# Reading an antibody interface on an IrrE N-terminal-like domain

The surface this antibody Fv covers is a mostly helical patch, with hydrophobic side chains beside a run of acidic ones and loops along its edge. It belongs to the target, an IrrE N-terminal-like domain-containing protein from Companilactobacillus.

Target sequence: MINDMTSALMNLAFDNNIAVIMEDKFSPYTPAAVDTKTKVIVINSNWHIQNQIPFQLAHEIGHVLNDDGSKACLYFSPSKFGIEGHANKTAIQLLIPLYFSNIEYIHANTVRFMEAFNIPLYLEDTVIDEIQSYYR

Starting design: VH: QVQLVQSGAEVKKPGASVKVSCKASGYIFTDRSIHWVRQAPGQGLEWMGYINPGDGSTKYNEKFKGKATMTSDTSASTAYMELSSLRSDDTAVYYCARLSKETGFLGYWGQGTTVTVSS VL: DIVMTQSPSTLSASVGDRVTITCKASYSVDSYLAWYQQKPGKAPKLLISDATSLQSGVPSRFSGSGSGTEFTLTISSLQPDDFATYFCQQGETLTATFGQGTKLEIK

Modelled complex:
């Protein structure tokens, strides 16, 4: 499931002319980053929460899709607000159809989705809203 | 206005169980999760877990797995937290709480329910 | 798991004093930190979200600062109503993690 989602996100990045670099020499606490001008994403393969990597990748793709200012390098931040909050909402919107595509609404489970990607607790209300919107 | 109103204080003997209720009003009950927080006498706050009434999903703090059971009744707009096999160290105030949408932190709290376990 | 450590555990101060309470995270929580006030027999009250944002109705003598791993709550001129226990909470992870609390007592 997670490997399939990473592959789907890599394909999405490729289709949008986004280069993804997996860096294995960063500290375990260096978050992913994107340069939206050059469309280059760097993912820390040493990230201390491995199952969060697909969420970080989706987040950085979200910055490119949202055209977040074409400014300096943007680092992954699990913020609820601002351009980081919008990128996190986009990331959730990208992950939901990949995760729930073969799951009936009566079997949908918000907690299992959030655990699968280690989505921070304070984004729970966004996740709830986006799952509801997906099945609507 | 969002309100969380909890059931009254409980006195129980070791080995019994207790079920604390948290009645929500002022919002659509199935749209937001209810969190439970414990505070032993003179101690700090411990997050116990939450339930999403919309889909019934739950997350527990590992410390409370097997001790606490969180449920909800959507027709009554009420969340429940049941403690089983009570011991004297389960004596605490138990709060229900909800995230405020504007902050993503626990902005709405019930008044607390004191559970006392004594022989 | 992230560990939230508050200091000091107890602080004695007088009305009018400036007091500072510190919260340290074992790794970065960016700005996703809240401060709560709790008076005896009462539920906690959210004072500050996102490290620095005062909640509606919170007096301006309260302020929060910090990012990453170190955060402070400051009360610029202590009032009688401010004697309480203060908790930080991180919002970075799947779970809520509180600091152990700082009790602010009258001197």
């Amino acid at each position: 499931m997670i490997n399939d989602m990473t592959s789907a996100l890599m394909n999405l990045a490729f289709d949008n002319n986004i280069a993804v670099i997996m860096e294995d020499k960063f500290s375990p606490y260096t978050p992913a980053a994107v340069d939206t001008k050059t469309k280059v994403i760097v993912i820390n393969s040493n990230w201390h929460i491995q199952n969060q990597i697909p969420f970080q990748l989706a987040h950085e793709i979200g910055h490119v899709l949202n055209d977040d200012g074409s400014k300096a390098c943007l680092y992954f931040s699990p913020s609820k607000f601002g351009i980081e909050g919008h990128a996190n909402k986009t990331a959730i919107q990208l992950l939901i159809p990949l995760y729930f595509s073969n799951i009936e609404y009566i079997h949908a489970n918000t907690v299992r989705f959030m655990e699968a990607f280690n989505i921070p607790l304070y984004l729970e209300d966004t996740v709830i809203d986006e799952i509801q919107s997906y099945y609507r | 206005q969002v309100q969380l109103v909890q059931s009254g204080a409980e006195v129980k003997k070791p080995g019994a169980s207790v079920k604390v209720s948290c009645k929500a009003s002022g919002y659509i009950f199935t749209d937001r999760s209810i969190h439970w927080v414990r505070q032993a006498p003179g101690q700090g706050l411990e997050w116990m877990g939450y339930i999403n009434p919309g889909d019934g999903s739950t997350k527990y703090n590992e410390k409370f797995k097997g001790k606490a059971t969180m449920t909800s009744d959507t027709s009554a707009s009420t969340a429940y937290m049941e403690l089983s096999s009570l011991r004297s160290d389960d004596t605490a105030v138990y709060y229900c709480a909800r995230l405020s949408k504007e902050t993503g932190f626990l902005g709405y709290w019930g008044q607390g329910t004191t559970v006392t376990v004594s022989s | 798991d992230i560990v939230m450590t508050q200091s000091p555990s107890t602080l004695s101060a007088s009305v009018g004093d400036r007091v500072t309470i510190t919260c340290k995270a074992s790794y970065s929580v960016d700005s996703y930190l809240a401060w709560y006030q709790q008076k005896p027999g009462k539920a906690p009250k959210l004072l500050i979200s996102d490290a620095t944002s005062l909640q509606s109705g919170v007096p301006s003598r309260f302020s929060g600062s910090g990012s990453g791993t170190e955060f402070t709550l400051t009360i610029s001129s202590l009032q009688p109503d401010d004697f309480a226990t203060y908790f930080c909470q991180q919002g970075e992870t799947l779970t809520a993690t509180f600091g152990q609390g700082t009790k602010l007592e009258i001197k």

Every structure here is modeled, and every verdict on binding is predicted from those models rather than measured. Numbering is sequential along each chain. Antibody residues are marked heavy or light, and all others belong to the target. Each round is compared with the parent sequence, the best design so far.

## Round 1

Swapping heavy glycine 104 to asparagine has a strongly negative predicted effect. This CDR-H3 glycine only grazes Lys80 and Tyr122. Asparagine packs against and hydrogen-bonds to both, but heavy Lys101 loses its salt bridge to Asp129 and light Leu94 leaves Asn118. A side chain here may crowd the interface.

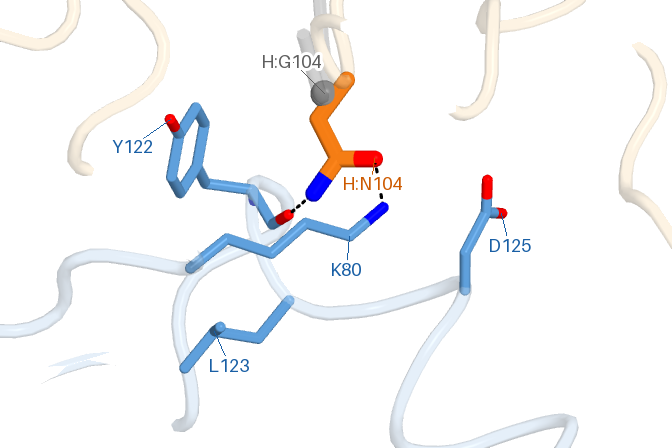
Heavy glycine 104 to asparagine near Lys80 and Tyr122, with the old residue gray, the new one orange and target residues blue. Only one of the repeated predictions is pictured each time, with dashes for its possible hydrogen bonds; only those that persist from model to model count as bonds in the text.

## Round 2

For light tyrosine 27 to alanine, the predicted effect is neutral. The CDR-L1 ring rests on His48, while alanine makes no lasting contact, so that packing appears dispensable. The parent sequence stays.

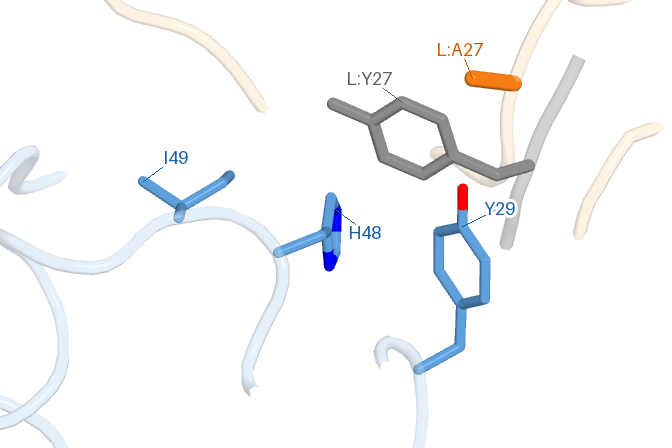
Light tyrosine 27 to alanine, beside Tyr29, His48 and Ile49.

## Round 3

Heavy lysine 59 to leucine and light tyrosine 27 to phenylalanine together have a neutral predicted effect. In CDR-H2, leucine still touches Val111 but cannot form lysine's salt bridge to Glu115. Phenylalanine keeps His48 and adds Tyr29, possibly offsetting the loss. Neither swap is kept.

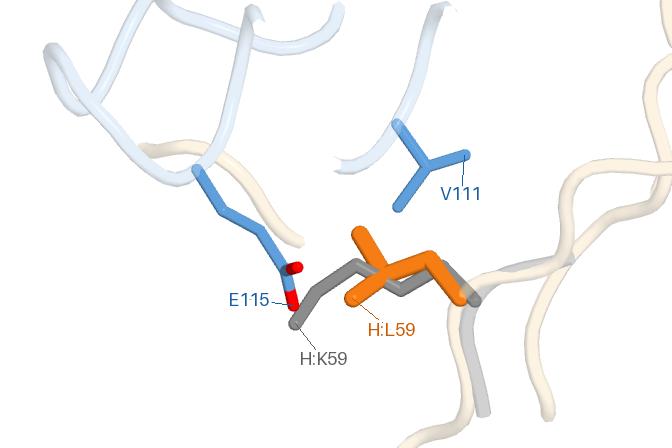
Heavy lysine 59 to leucine, with Val111 and Glu115.

## Round 4

Changing light leucine 94 to valine leaves the prediction about the same. Leucine reaches from CDR-L3 to Met114, Glu115 and Asn118. The shorter valine keeps only Asn118, though heavy Trp47 now meets Leu121, which may compensate. The parent sequence retains leucine.

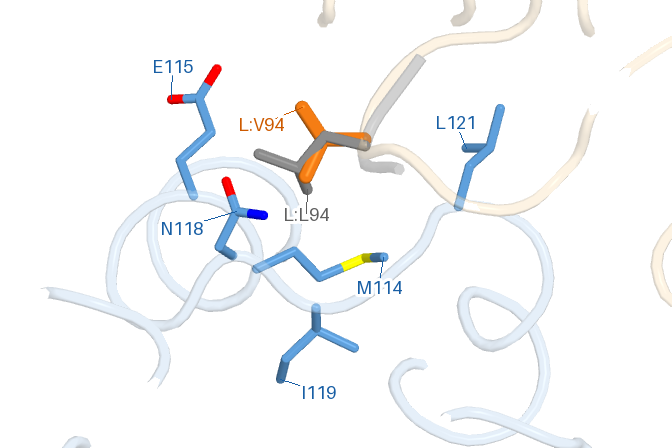
Light leucine 94 to valine, near Met114, Glu115 and Asn118.

## Round 5

Pairing heavy arginine 32 to glutamine with light threonine 95 to leucine gives a strongly negative predicted effect. The CDR-H1 arginine lies against Asp125 and forms a salt bridge with Asp129, while the CDR-L3 threonine merely brushes Leu121. The variant cannot be placed reliably on the target. Lost charge is a plausible cause, but the swaps are not tested apart.

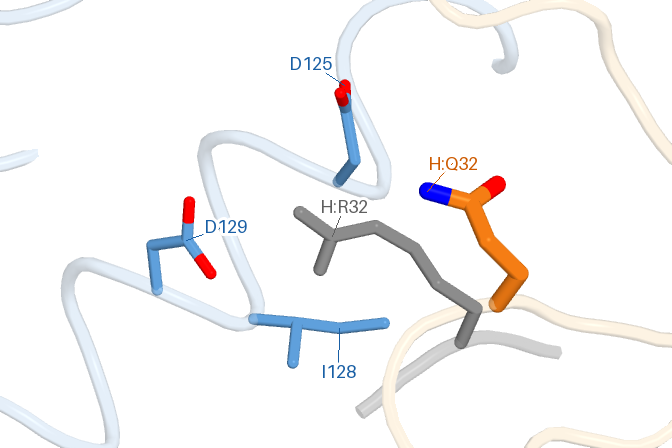
Heavy arginine 32 to glutamine, by Asp125, Ile128 and Asp129.

## Round 6

With heavy glycine 104 to alanine and light leucine 94 to tyrosine, the predicted effect is sharply negative. Both add bulk, one beside Lys80 and Tyr122, the other against Met114, Glu115 and Asn118. Either could be too large, but there is no dependable model of the complex to check.

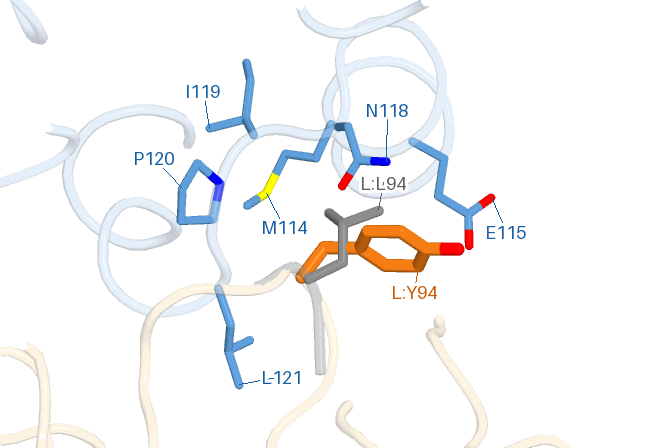
Light leucine 94 to tyrosine, with Met114, Glu115 and Asn118.

## Round 7

Light tyrosine 27 to arginine plus light leucine 94 to isoleucine has a negative predicted effect. Arginine gives up His48 without finding a stable partner, and isoleucine touches Val111 instead of leucine's former neighbors. The whole antibody sits differently, so the cause may extend beyond either site.

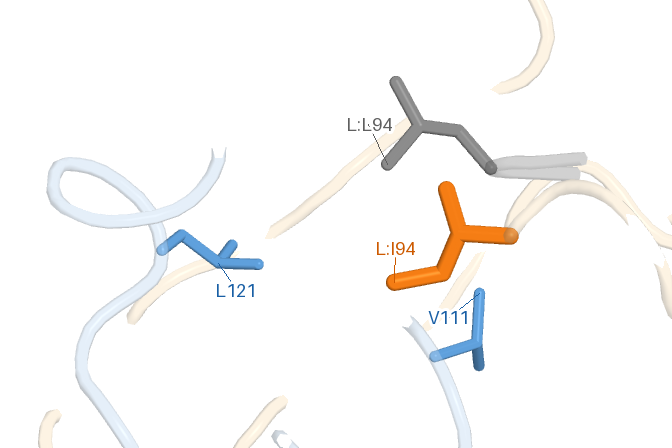
Light leucine 94 to isoleucine near Val111 and Leu121, with the old binder overlaid on the new pose.

## Round 8

Swapping heavy threonine 58 to valine has a positive predicted effect, and the variant becomes the parent sequence. A methyl replaces a hydroxyl in CDR-H2, preserving the branched shape. Both residues only skim Val111, so the contacts do not explain the gain.

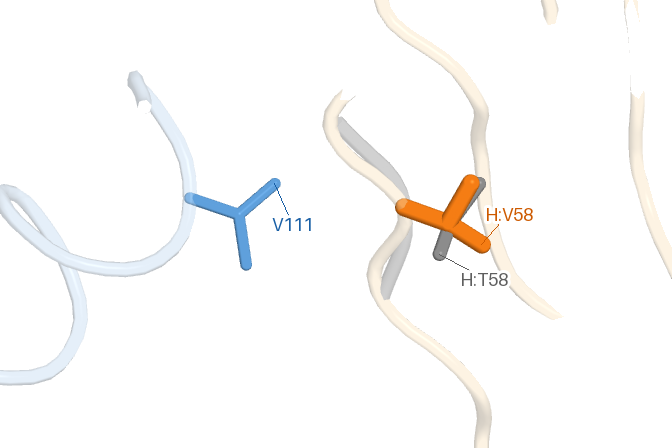
Heavy threonine 58 to valine, next to Val111.

## Round 9

For heavy arginine 32 to tyrosine with heavy asparagine 52 to aspartate, the predicted effect is strongly negative. Tyrosine cannot replace the salt bridge to Asp129, and aspartate puts a charge where asparagine hydrogen-bonds to Thr110. No trustworthy arrangement emerges. Both swaps make the antibody more negatively charged, which probably suits this acidic surface poorly.

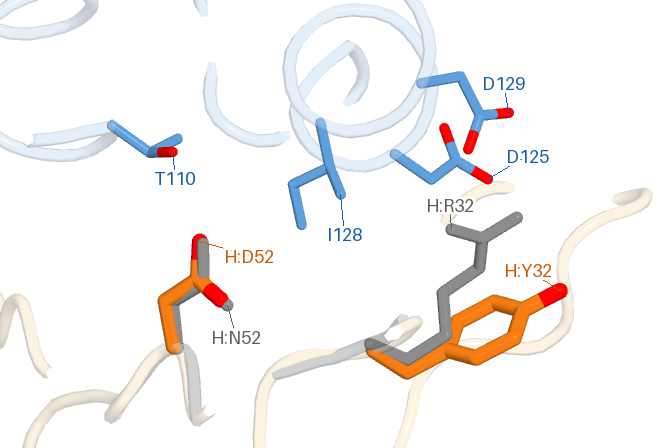
Heavy arginine 32 to tyrosine and heavy asparagine 52 to aspartate, overlaid on the earlier pose near Thr110, Asp125 and Asp129.

## Round 10

Changing heavy serine 57 to leucine produces a large negative predicted effect. This CDR-H2 serine sits against Asn109 and Val111 and hydrogen-bonds to the Val111 backbone. Leucine has no hydroxyl and retains only Asn109. Light Thr93 also loses its backbone bond to Leu121. New contacts elsewhere, including a salt bridge from heavy Arg32 to Asp125, apparently cannot make up the difference.

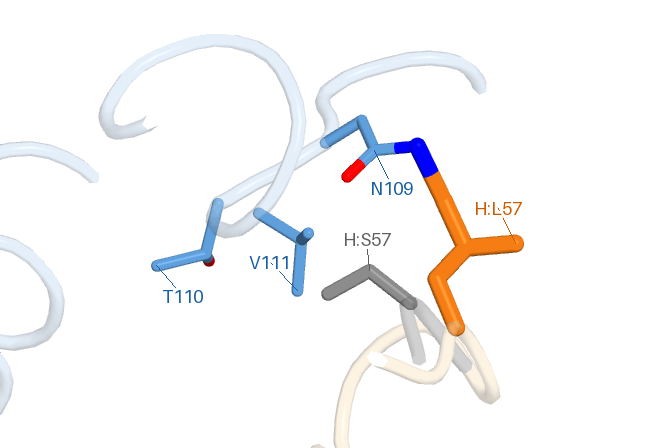
Heavy serine 57 to leucine, alongside Asn109, Thr110 and Val111.

## Round 11

Light threonine 93 to tyrosine is neutral in its predicted effect. The bond to Leu121 joins two backbones, so it can survive a change of side chain. The ring reaches Ile49 and the heavy chain gains contacts, while light Tyr32 loses its hydrogen bond to Ser77. The swap is not carried forward.

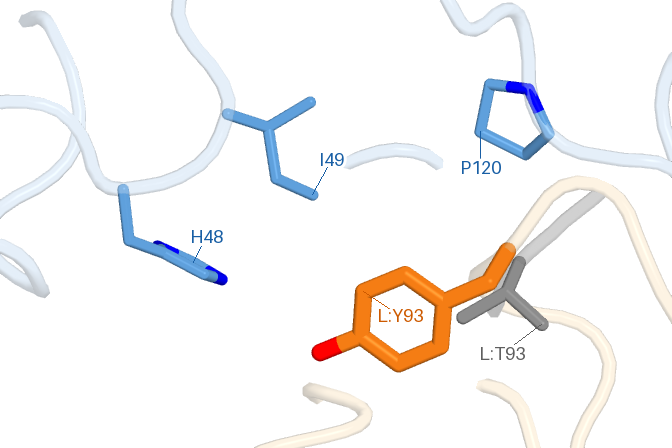
Light threonine 93 to tyrosine, near His48, Ile49 and Pro120.

## Round 12

Combining heavy tyrosine 50 to tryptophan with heavy aspartate 55 to serine has a strongly negative predicted effect. In the parent's CDR-H2, tyrosine fits against Val111, Leu121 and Glu124, and aspartate hydrogen-bonds to the side chain and backbone of Thr110. A bigger ring or a shorter polar group could upset this fit, but the variant's placement is too uncertain to tell.

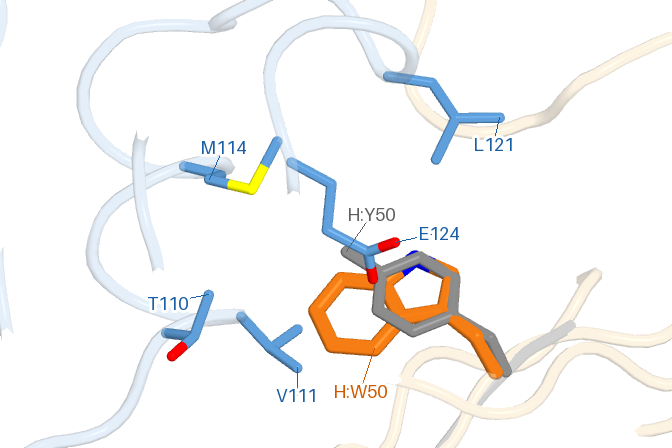
Heavy tyrosine 50 to tryptophan, among Val111, Leu121 and Glu124.

## Round 13

Heavy arginine 32 to leucine comes with heavy glycine 104 to alanine, and the predicted effect is sharply negative. The first removes the charge facing Asp129, and the second adds a methyl near Lys80 and Tyr122. No reliable complex results. Both positions figure in earlier setbacks, so neither can be singled out.

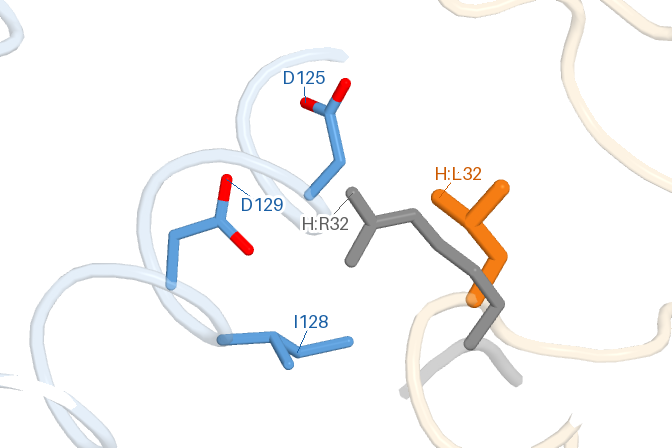
Heavy arginine 32 to leucine, with Asp125, Ile128 and Asp129.

## Round 14

With heavy lysine 101 to serine and light glutamate 92 to valine, the predicted effect is positive, and both enter the parent sequence. In CDR-H3, lysine's packing against Asp125 and salt bridge to Asp129 give way to faint contact with Lys80 and Asp125. In CDR-L3, glutamate hardly reaches Pro78 and Pro120, whereas valine settles against Pro78. Light Tyr27 also regains His48. Nonpolar packing may outweigh the lost salt bridge, though the credit belongs to the pair.

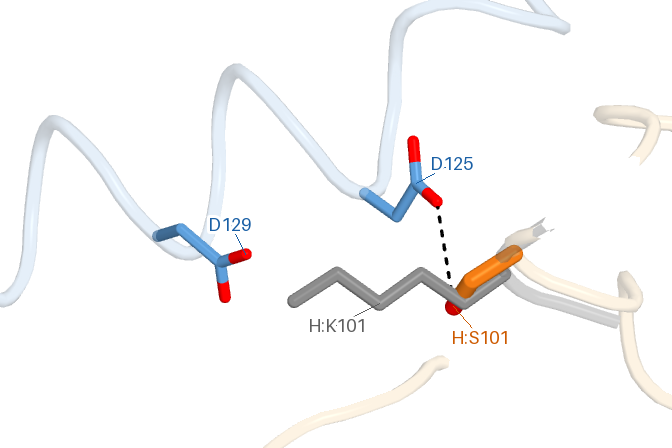
Heavy lysine 101 to serine, near Asp125 and Asp129.

## Round 15

Heavy arginine 32 to lysine and heavy serine 57 to threonine have a large negative predicted effect. Lysine keeps the charge but pairs with Asp125 instead of Asp129. Threonine still touches Asn109 and Val111 but lacks the bond to the Val111 backbone. Although heavy His35 gains a hydrogen bond to Glu124, exact geometry seems to matter at one or both swapped sites.

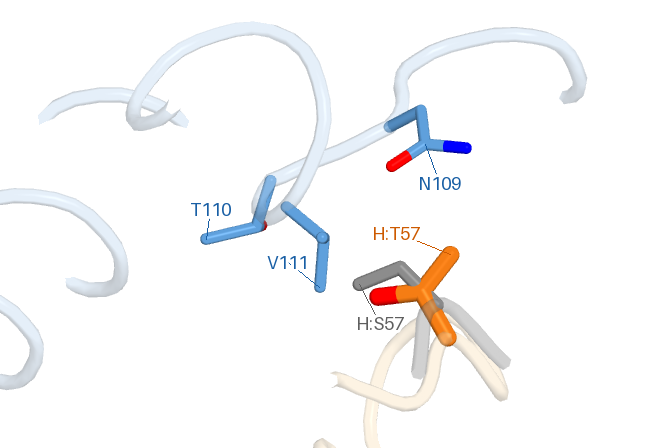
Heavy serine 57 to threonine, beside Asn109, Thr110 and Val111.

## Round 16

For heavy tyrosine 50 to isoleucine with heavy glycine 104 to aspartate, the predicted effect is strongly negative. Isoleucine removes the ring covering Val111, Leu121 and Glu124, while aspartate adds bulk and charge beside Lys80 and Tyr122. Without a credible model of the complex, either remains a possible cause.

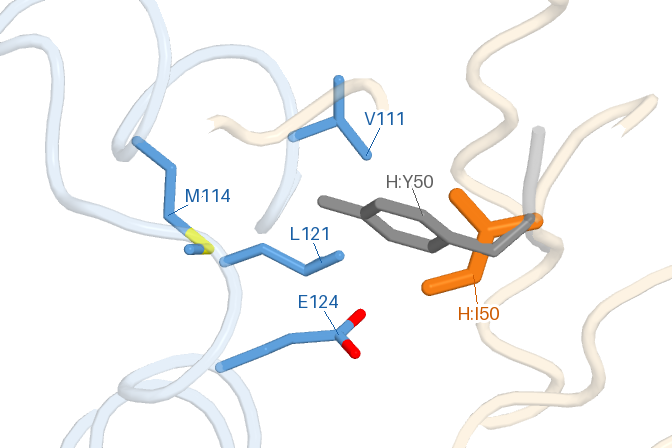
Heavy tyrosine 50 to isoleucine, with Val111, Leu121 and Glu124.

## What the target wants

The best design carries heavy threonine 58 to valine, heavy lysine 101 to serine and light glutamate 92 to valine. Its predicted binding is far better than the starting design's, and its interface is modeled with confidence.

Final design: VH: QVQLVQSGAEVKKPGASVKVSCKASGYIFTDRSIHWVRQAPGQGLEWMGYINPGDGSVKYNEKFKGKATMTSDTSASTAYMELSSLRSDDTAVYYCARLSSETGFLGYWGQGTTVTVSS VL: DIVMTQSPSTLSASVGDRVTITCKASYSVDSYLAWYQQKPGKAPKLLISDATSLQSGVPSRFSGSGSGTEFTLTISSLQPDDFATYFCQQGVTLTATFGQGTKLEIK

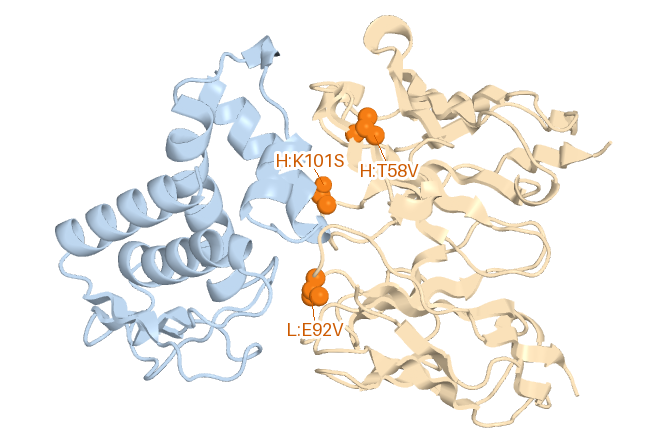
The final complex, with the target pale blue, the binder pale orange and side chains that differ from the start as orange spheres.

The predictions favor a long, positively charged arginine at heavy 32 facing Asp129, a small serine at heavy 57 bonding to the Val111 backbone, and glycine at heavy 104. They also favor keeping the ring of heavy Tyr50 over Val111 and Leu121, with polar heavy Asn52 and heavy Asp55 holding Thr110. Of these positions, only heavy 57 and 104 are tested alone.

Light Tyr32 and light Val92 cover Pro78, and the backbone at light 93 bonds to Leu121. Valine is preferred at heavy 58, as is the pairing of heavy Ser101 with light Val92. Light 27, 93 and 94 and heavy 59 tolerate some variation.

The predictions argue against enlarging heavy 57 or 104, replacing heavy Arg32 or heavy Tyr50, and assuming that more contacts make a better design.